# Antibody variants against ribosomal silencing factor RsfS

A lysine on a helix of the bacterial ribosomal silencing factor RsfS meets the light chain of the starting antibody Fv through a salt bridge and hydrogen bonds. The rest of the site mixes aliphatic and charged helical residues with a C-terminal loop. All structures here are predicted, and effects on binding are computed from them rather than measured.

Target sequence: MSKTVLKNLDLIAQTIYDKKGFNILALDVRDFSTMTDFYVIAEGNIDRHVKSIAKTIEEVMTLGGDELLHIEGIKAPDWLVMDYGEIIIHLFIPELRERYALEQLWQQAKIVDLHINVKEN

Starting Fv: VH: QVQLVQSGAEVKKPGASVKVSCKASGYSSTSPDINWMRQAPGQGLEWMGWINLNSGETTYADKFQGRVTFTLDTSISTAYMELSRLRSDDTAVYYCAREHKLVTWSVFYKWGQGTLVTVSS VL: DVVMTQSPLSLPVTLGQPASISCRSSQSLRFTEYLNALHWYLQKPGQSPQLLIYLADSRAWGVPDRFSGSGSGTDFTLKISRVEAEDVGVYYCMQSLQEPFTFGQGTKLEIK

Structure prediction before any mutation:
């Protein structure tokens, strides 16, 4: 795993956390999927919150020129998908996180050890 | 696209005040702060503080506390920096910059063109 | 306050040759295992500063890949693999871990 991908996973996770997203999970699916190398799965509490998290992720990634290849769910962001090629990000409201349970599709995938700074304030 | 356009150069006498404007166009609602820096002739950069474009909250570096005021006119997307009781060592180029701000880190990704303030008797 | 120290302060370089600029902070800028709140700016002659590198080693959009950043904790380096004429200017490191945000003194890169 390249240092750049690990750094991007931590940066995405930190961004979600700083915007008060929760239940943040990263999965290494390189042995199980041809669509991507990593999934990031997380929640916002309502659809506007999910959209706000996604907008912030996009702004942070754009700073470094990481191209967003595809995005789904902008107009109905109870489930929003951001495709960065090597990383696909799924953002849900809690009801849809439970309903679709994407992490169960990849039960044998390794959980990536994310490093989030949880500074109180 | 974010652009920051500052007011023109000013010549002031010691003891006067100066007010520099910084107009943001292509505004992004998710990058809430405008930071102010200055650079004396032949010298490095010095941070003066910031104003939050959404709330109007301000922070001033200790060196400028009591002499600098940041204000905002949201109707024209313009931030202002006013520096009072000017001294000859306040002669500098003053910059506004757009901050990409998260809880754990921030960076100035776009800078205005600078405003030369000359203080001379 | 976090003190940022750059070296060298003046850097004459022959076109096409590599260049290296050091930045040291008075305290660690690391806020996760991989992330450091250290950024590099270039101020070309007569221009405002522009972002080159953020989070120690990430290139900003549009910055050529001959620029690279490295380091962690208190010691950071900006490298230019082959200096071009457009690289002339003053390079600043900046920390954003805590306020007040502080800059290094600047390194003036010139073509000799």
């Amino acid at each position: 795993m390249s240092k750049t991908v690990l750094k991007n996973l931590d940066l995405i996770a930190q961004t979600i956390y700083d915007k008060k997203g929760f239940n943040i999970l990263a999965l290494d699916v390189r042995d199980f999927s041809t669509m991507t190398d990593f999934y990031v799965i997380a929640e916002g509490n309502i659809d506007r919150h999910v959209k706000s998290i996604a907008k912030t992720i996009e702004e942070v990634m754009t700073l470094g020129g990481d191209e967003l290849l595809h995005i789904e769910g902008i107009k109905a962001p109870d489930w929003l998908v951001m495709d960065y090629g090597e990383i696909i990000i799924h953002l849900f409201i809690p009801e849809l996180r439970e309903r679709y349970a994407l992490e169960q599709l990849w039960q044998q995938a390794k959980i990536v050890d994310l490093h989030i700074n949880v500074k109180e304030n | 696209q974010v652009q920051l356009v500052q007011s023109g150069a000013e010549v002031k006498k010691p003891g006067a005040s100066v007010k520099v404007s910084c107009k943001a166009s292509g505004y992004s609602s998710t990058s809430p702060d405008i930071n102010w820096m200055r650079q004396a002739p032949g010298q490095g950069l010095e941070w003066m503080g910031w104003i939050n474009l959404n709330s109007g909250e301000t922070t001033y570096a200790d060196k400028f506390q009591g002499r600098v005021t940041f204000t905002l006119d949201t109707s024209i997307s313009t931030a202002y920096m006013e520096l009072s009781r000017l001294r000859s060592d306040d002669t500098a180029v003053y910059y506004c910059a757009r901050e990409h701000k998260l809880v754990t880190w921030s960076v100035f990704y776009k800078w205005g063109q600078g405003t030369l303030v000359t203080v001379s008797s | 306050d976090v003190v940022m120290t750059q070296s060298p302060l003046s850097l004459p370089v022959t076109l096409g040759q590599p260049a290296s600029i050091s930045c040291r902070s008075s305290q660690s800028l690391r806020f996760t295992e991989y992330l450091n709140a250290l950024h590099w700016y270039l101020q070309k002659p007569g221009q405002s500063p522009q972002l080159l590198i953020y989070l120690a080693d990430s290139r900003a959009w549009g910055v050529p890949d001959r620029f690279s950043g490295s380091g962690s904790g208190t010691d950071f380096t900006l490298k230019i693999s082959r200096v071009e004429a457009e690289d002339v200017g003053v390079y600043y490191c900046m920390q954003s871990l805590q306020e007040p945000f502080t800059f290094g003194q600047g390194t003036k890169l010139e073509i000799k």

Antibody residues carry the prefix H: (heavy) or L: (light), while target residues, such as that lysine, Lys7, have none. Numbering runs sequentially along each chain and follows no antibody scheme. Each mutant is built on, and compared with, the best design so far, called the incumbent.

## H:Trp105→Tyr and H:Tyr109→Arg

H:Trp105→Tyr with H:Tyr109→Arg, and the predicted consequence for complex formation: a large loss. In the starting CDR-H3, the tryptophan rests against Leu11 and Leu63, and the tyrosine grazes Leu63. The mutant cannot be placed reliably on the target, so its contacts are unknown. A smaller ring and a new charge could each suit these leucines poorly, and neither mutation is kept.

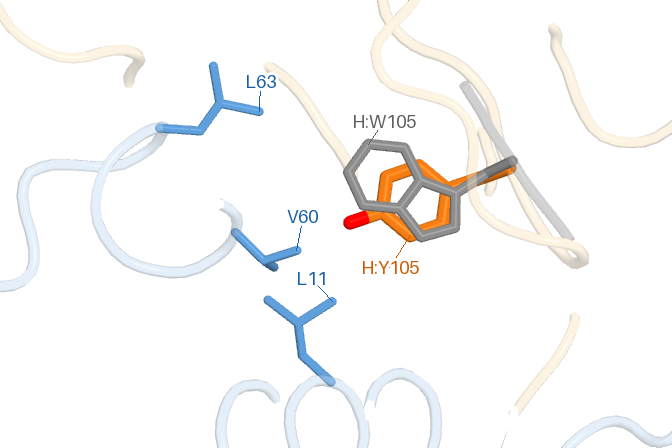
H:Trp105→Tyr with the old side chain in gray, the new one in orange, and target Leu11, Val60 and Leu63 in blue. These views use one predicted model apiece and draw its polar contacts as dashes; the discussion ignores those that don't recur across predictions.

## L:Ser58→Gly

When you put L:Ser58→Gly into the binder, predicted affinity holds. This CDR-L2 serine hydrogen-bonds to Lys7, which glycine only brushes, while L:Thr32 gains contact with Ile116. The hydroxyl seems dispensable, perhaps because Lys7 has other partners in L:Leu55 and L:Asp57. The starting design remains the incumbent.

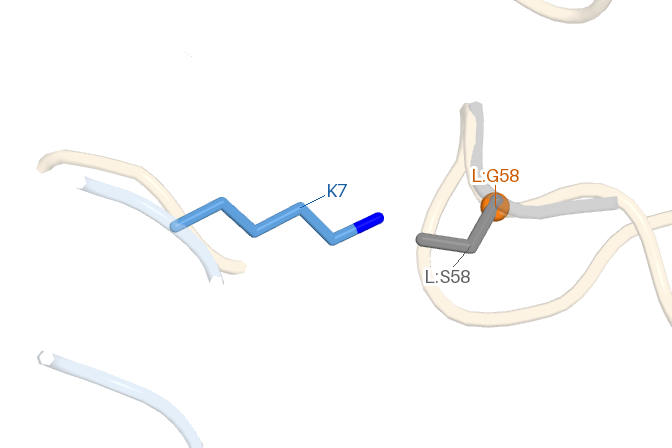
L:Ser58→Gly beside target Lys7.

## L:Tyr34→Val

Following L:Tyr34→Val, modelled binding is essentially unaltered. The CDR-L1 tyrosine lies against Leu6, whereas valine meets Asp10. One contact may make up for the other, and the tyrosine stays.

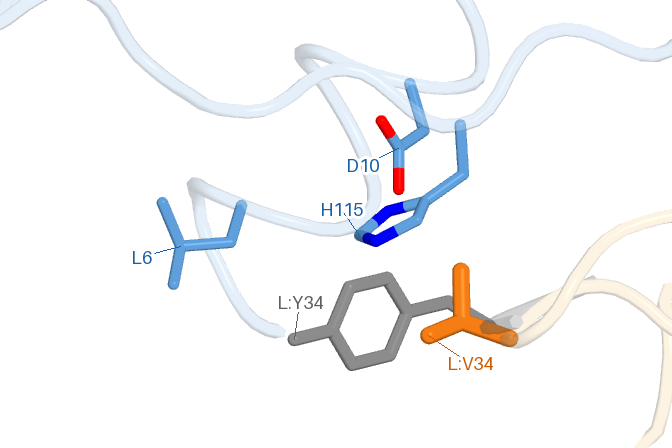
L:Tyr34→Val with target Leu6, Asp10 and His115.

## H:Val103→Lys

The computed consequence of H:Val103→Lys for complex formation is a gain. Both side chains sit against Asp18 from CDR-H3, but lysine brings a complementary charge, which plausibly outweighs its closeness to the positive Lys20. Elsewhere, H:Tyr109 settles onto Leu63. This mutant becomes the incumbent.

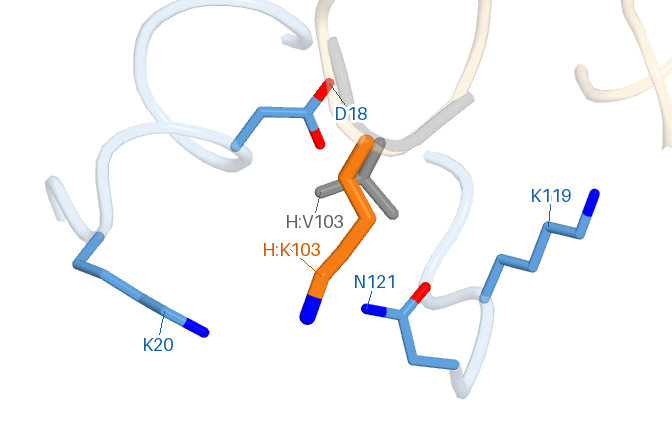
H:Val103→Lys among target Asp18, Lys20, Lys119 and Asn121.

## H:Ser28→Asn and L:Phe31→Ile

When you introduce H:Ser28→Asn and L:Phe31→Ile together, predicted affinity rises. In CDR-H1, the serine has no lasting contact, and asparagine just reaches Lys55 and Glu59. In CDR-L1, isoleucine keeps the phenylalanine's packing and backbone hydrogen bond with Asn117, and neighbouring L:Thr32 gains a hydrogen bond to Asp10. That loop may sit better, but neither mutation can be credited alone. Both are carried forward.

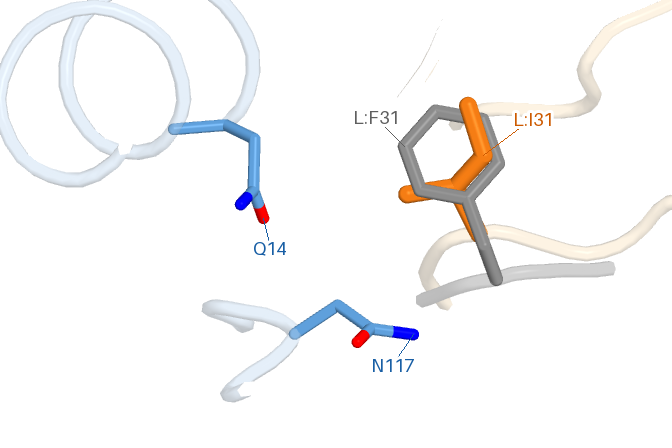
L:Phe31→Ile beside target Gln14 and Asn117.

## H:His100→Leu

Following H:His100→Leu, modelled binding is enhanced. The CDR-H3 histidine lies across Glu59 and Val60, while leucine rests on Val60 alone. An aliphatic side chain probably matches the valine better than a polar ring does. The gain comes even though H:Leu102 loses contact with Thr15 and H:Trp105 with Leu63, and the leucine joins the incumbent.

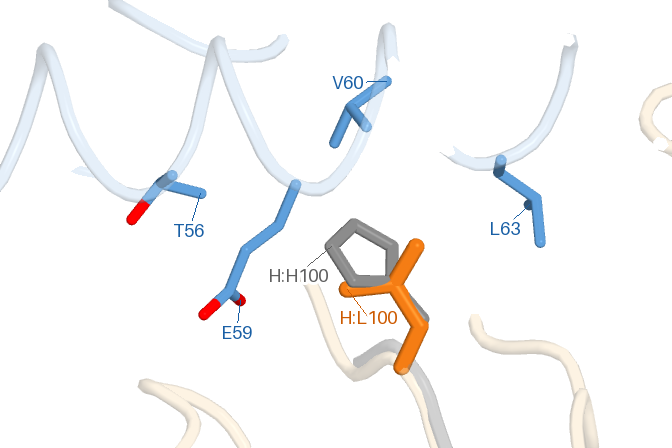
H:His100→Leu with target Thr56, Glu59, Val60 and Leu63.

## H:Thr104→Pro and L:Ile31→Val

H:Thr104→Pro with L:Ile31→Val, and the expected effect on complex formation: a large loss. The CDR-H3 threonine touches Asp18 and Lys119 and hydrogen-bonds to Asp18 through both backbone and side chain. Proline, which has neither an amide hydrogen nor a hydroxyl, lies against Gln14 and Asn117 instead. Valine keeps the isoleucine's links to Asn117 but not its contact with Gln14.

H:Lys103 also leaves Asp18 and L:Leu35 leaves Gln14, although H:Leu102 picks up Thr15 and Val60. Disruption around Asp18 is a plausible cause, but this pair alone cannot separate the mutations. Both are dropped.

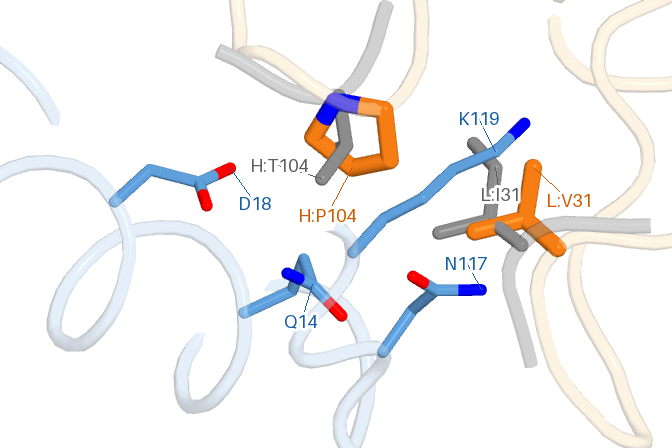
H:Thr104→Pro and L:Ile31→Val with target Gln14, Asp18, Asn117 and Lys119.

## H:Leu100→Asn

When you put H:Leu100→Asn into the binder, computed affinity falls. Leucine's packing against Val60 gives way to glancing contacts with Glu59, Val60 and Leu63, suggesting that a polar amide covers this largely nonpolar patch poorly. H:Thr30 also stops resting on Glu59. H:Trp105 regains Leu63 and H:Lys103 hydrogen-bonds to the Lys119 backbone, but these apparently do not compensate. Leucine stays.

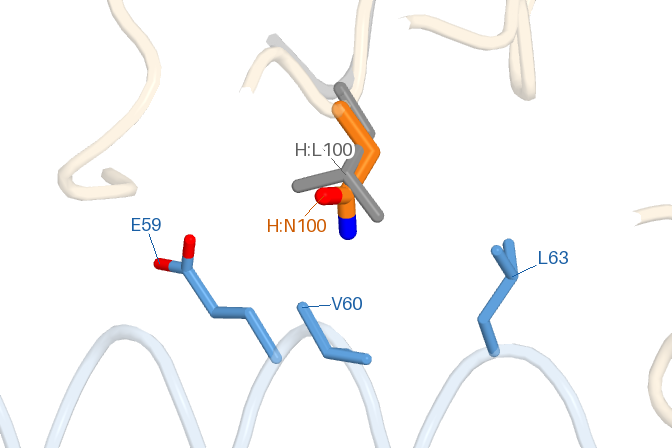
H:Leu100→Asn near target Glu59, Val60 and Leu63.

## H:Asn28→Asp and L:Tyr54→Arg

Following H:Asn28→Asp and L:Tyr54→Arg, predicted binding is reduced. Aspartate skims Lys55 and Glu59 just as asparagine does. The framework tyrosine covers Leu63 and Gly64 and hydrogen-bonds to the Gly64 backbone, whereas arginine lies along Val60 and Leu63 and bonds to the Val60 backbone.

H:Thr30 loses its packing with Glu59, L:Tyr34 its contact with Lys3, and L:Ser58 its bond to Lys7. A ring may fit this helix end better, though the new negative charge near Glu59 could also contribute. The incumbent stands.

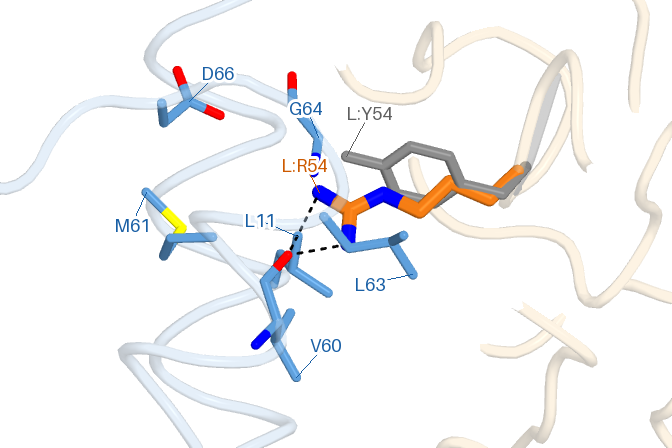
L:Tyr54→Arg among target residues including Val60, Leu63, Gly64 and Asp66.

## H:Ser29→Gly

For complex formation, H:Ser29→Gly makes no clear predicted difference. The CDR-H1 serine hydrogen-bonds to Glu59, and glycine makes only faint contact with Lys55 and Glu59. The bond may be worth little because water can replace it. The mutation is not carried forward.

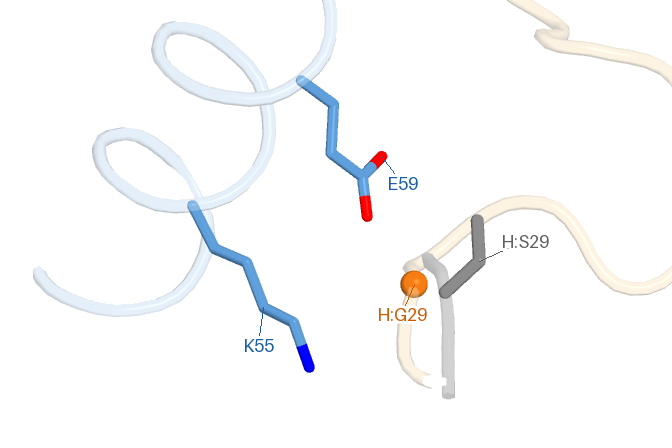
H:Ser29→Gly beside target Lys55 and Glu59.

## L:Leu55→Asn

When you put L:Leu55→Asn into CDR-L2, modelled affinity falls. Leucine nestles against Leu11 and hydrogen-bonds to Lys7 through its backbone, while asparagine hardly reaches Leu11 and lacks that bond. L:Tyr34 also trades Lys3 for Asp10, and H:Thr30 loses its packing with Glu59. The nonpolar contact probably helps hold the loop in place, and leucine is retained.

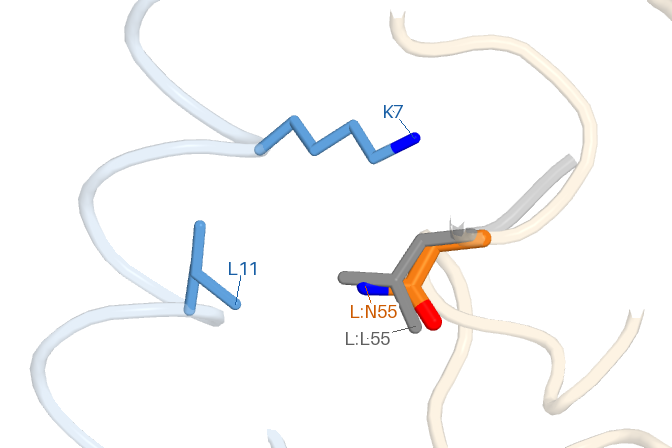
L:Leu55→Asn with target Lys7 and Leu11.

## H:Leu100→Trp and L:Tyr34→Asn

Following H:Leu100→Trp and L:Tyr34→Asn, computed binding is reduced. Tryptophan spreads beyond Val60 to Thr56, Glu59 and Leu63 and hydrogen-bonds to Glu59. Asparagine exchanges the tyrosine's packing along Lys3, Leu6 and Lys7 for a hydrogen bond to Asp10. H:Leu102 gains Thr15 and L:Thr32 gains Asn117, but L:Leu51 loses Leu63. Either the indole's bulk or the missing tyrosine ring could outweigh the new contacts. Neither mutation is kept.

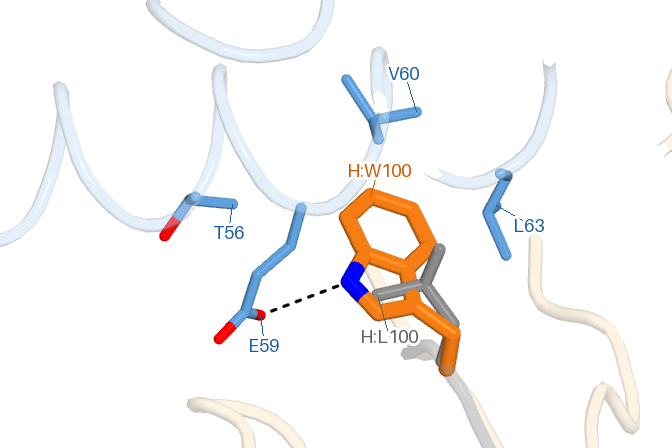
H:Leu100→Trp with target Thr56, Glu59, Val60 and Leu63.

## H:Ser29→Gly and L:Ile31→Val

H:Ser29→Gly with L:Ile31→Val, and the predicted consequence for complex formation: no real difference. Glycine again gives up the bond to Glu59. Valine keeps the Gln14 contact and the backbone bond to Asn117, losing only the packing against Asn117. Its tolerance here points to proline as the likelier cause of the earlier loss with H:Thr104→Pro. The incumbent is unchanged.

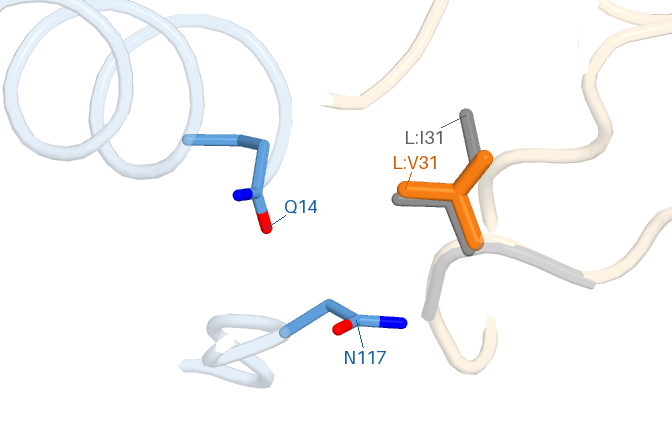
L:Ile31→Val beside target Gln14 and Asn117.

## H:Leu100→Ile

When you put H:Leu100→Ile into the binder, expected affinity holds. Isoleucine keeps Val60 and adds Leu63, while L:Tyr34 loses Lys3. This fits a preference for a medium-sized aliphatic side chain, however it branches. Leucine remains in place.

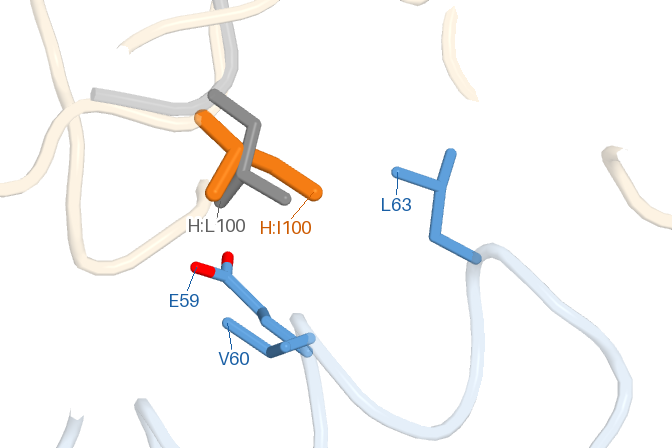
H:Leu100→Ile near target Glu59, Val60 and Leu63.

## H:Ser29→Asn

Following H:Ser29→Asn, modelled binding is about the same. Asparagine has no persistent target contact, so, as with glycine, the serine's bond to Glu59 appears to contribute little. The incumbent keeps serine.

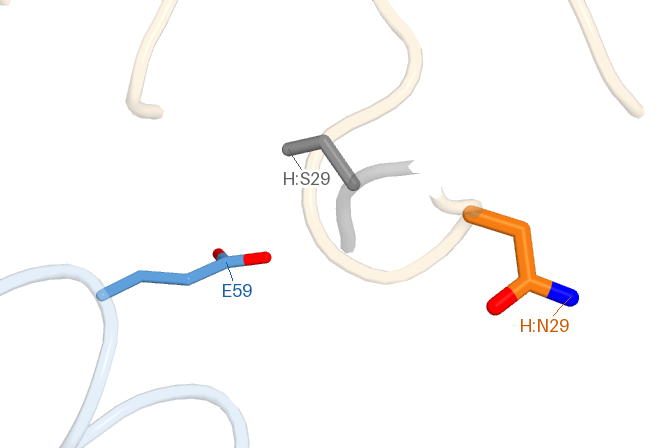
H:Ser29→Asn with target Glu59.

## H:Leu102→Tyr

The computed consequence of H:Leu102→Tyr for complex formation is a loss. Leucine sits against Asp18, but tyrosine lies on Thr56 and Val60. H:Leu100 loses Val60, and H:Thr104 loses its packing and backbone bond with Asp18, although H:Lys103 gains a bond to the Lys119 backbone. The larger ring seems to compete for Val60 and unsettle CDR-H3. It is not adopted.

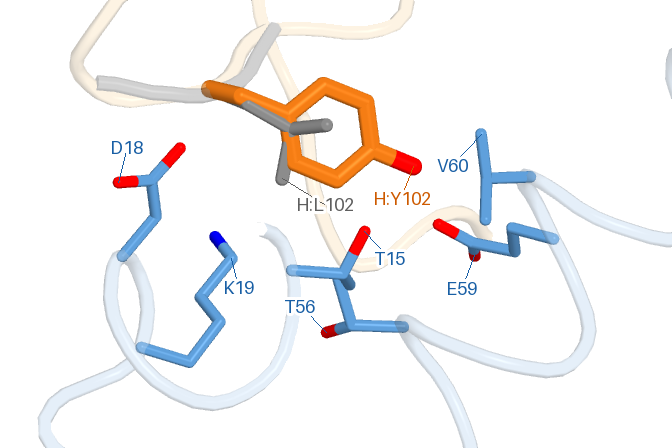
H:Leu102→Tyr among target residues including Asp18, Thr56 and Val60.

## L:Arg59→Gln

When you put L:Arg59→Gln into CDR-L2, predicted affinity holds. Both side chains only graze Leu63 and Gly64, so the charge probably matters little at this edge of the interface. Arginine stays.

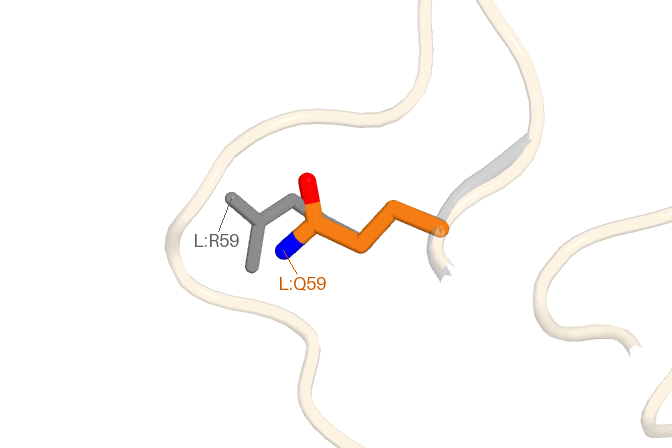
L:Arg59→Gln, with no target residue close enough to be drawn.

## The overall best design

The best design combines H:Ser28→Asn, H:His100→Leu, H:Val103→Lys and L:Phe31→Ile. It ranks far above the start in predicted binding, and its interface is modelled with confidence.

Final Fv: VH: QVQLVQSGAEVKKPGASVKVSCKASGYNSTSPDINWMRQAPGQGLEWMGWINLNSGETTYADKFQGRVTFTLDTSISTAYMELSRLRSDDTAVYYCARELKLKTWSVFYKWGQGTLVTVSS VL: DVVMTQSPLSLPVTLGQPASISCRSSQSLRITEYLNALHWYLQKPGQSPQLLIYLADSRAWGVPDRFSGSGSGTDFTLKISRVEAEDVGVYYCMQSLQEPFTFGQGTKLEIK

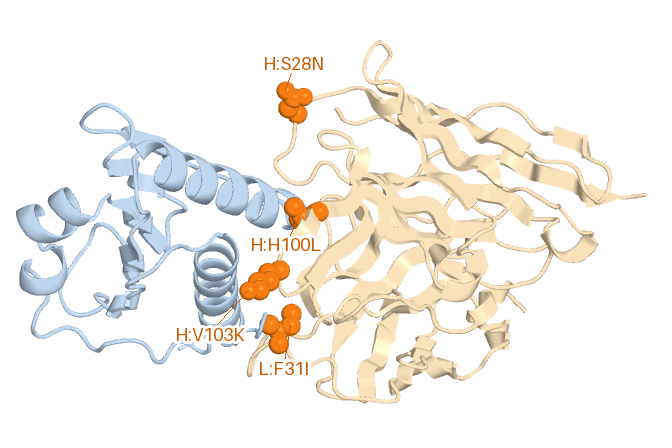
The whole final complex, with the target in pale blue, the binder in pale orange and side chains that differ from the start as orange spheres.

## What RsfS wants from a binder

The predictions favor nonpolar cover for Leu11, Val60 and Leu63: leucine or isoleucine at H:100, leucine at L:55, and probably the rings of H:Trp105 and L:Tyr54, each changed only alongside another mutation. Around Asp18 they favor leucine at H:102, a positive lysine at H:103, and a residue at H:104 that can hydrogen-bond through backbone and side chain, as threonine does.

In the best model, L:Ile31 bonds to Asn117 through its backbone, a role valine can also fill, and L:Asp57, never varied, forms the salt bridge with Lys7. H:Ser29, L:Ser58 and L:Arg59 tolerate the replacements tried.

The predictions disfavor asparagine at H:100 or L:55, tyrosine at H:102 and, most likely, proline at H:104. They favor preserving the nonpolar packing and the Asp18 network over simply adding contacts.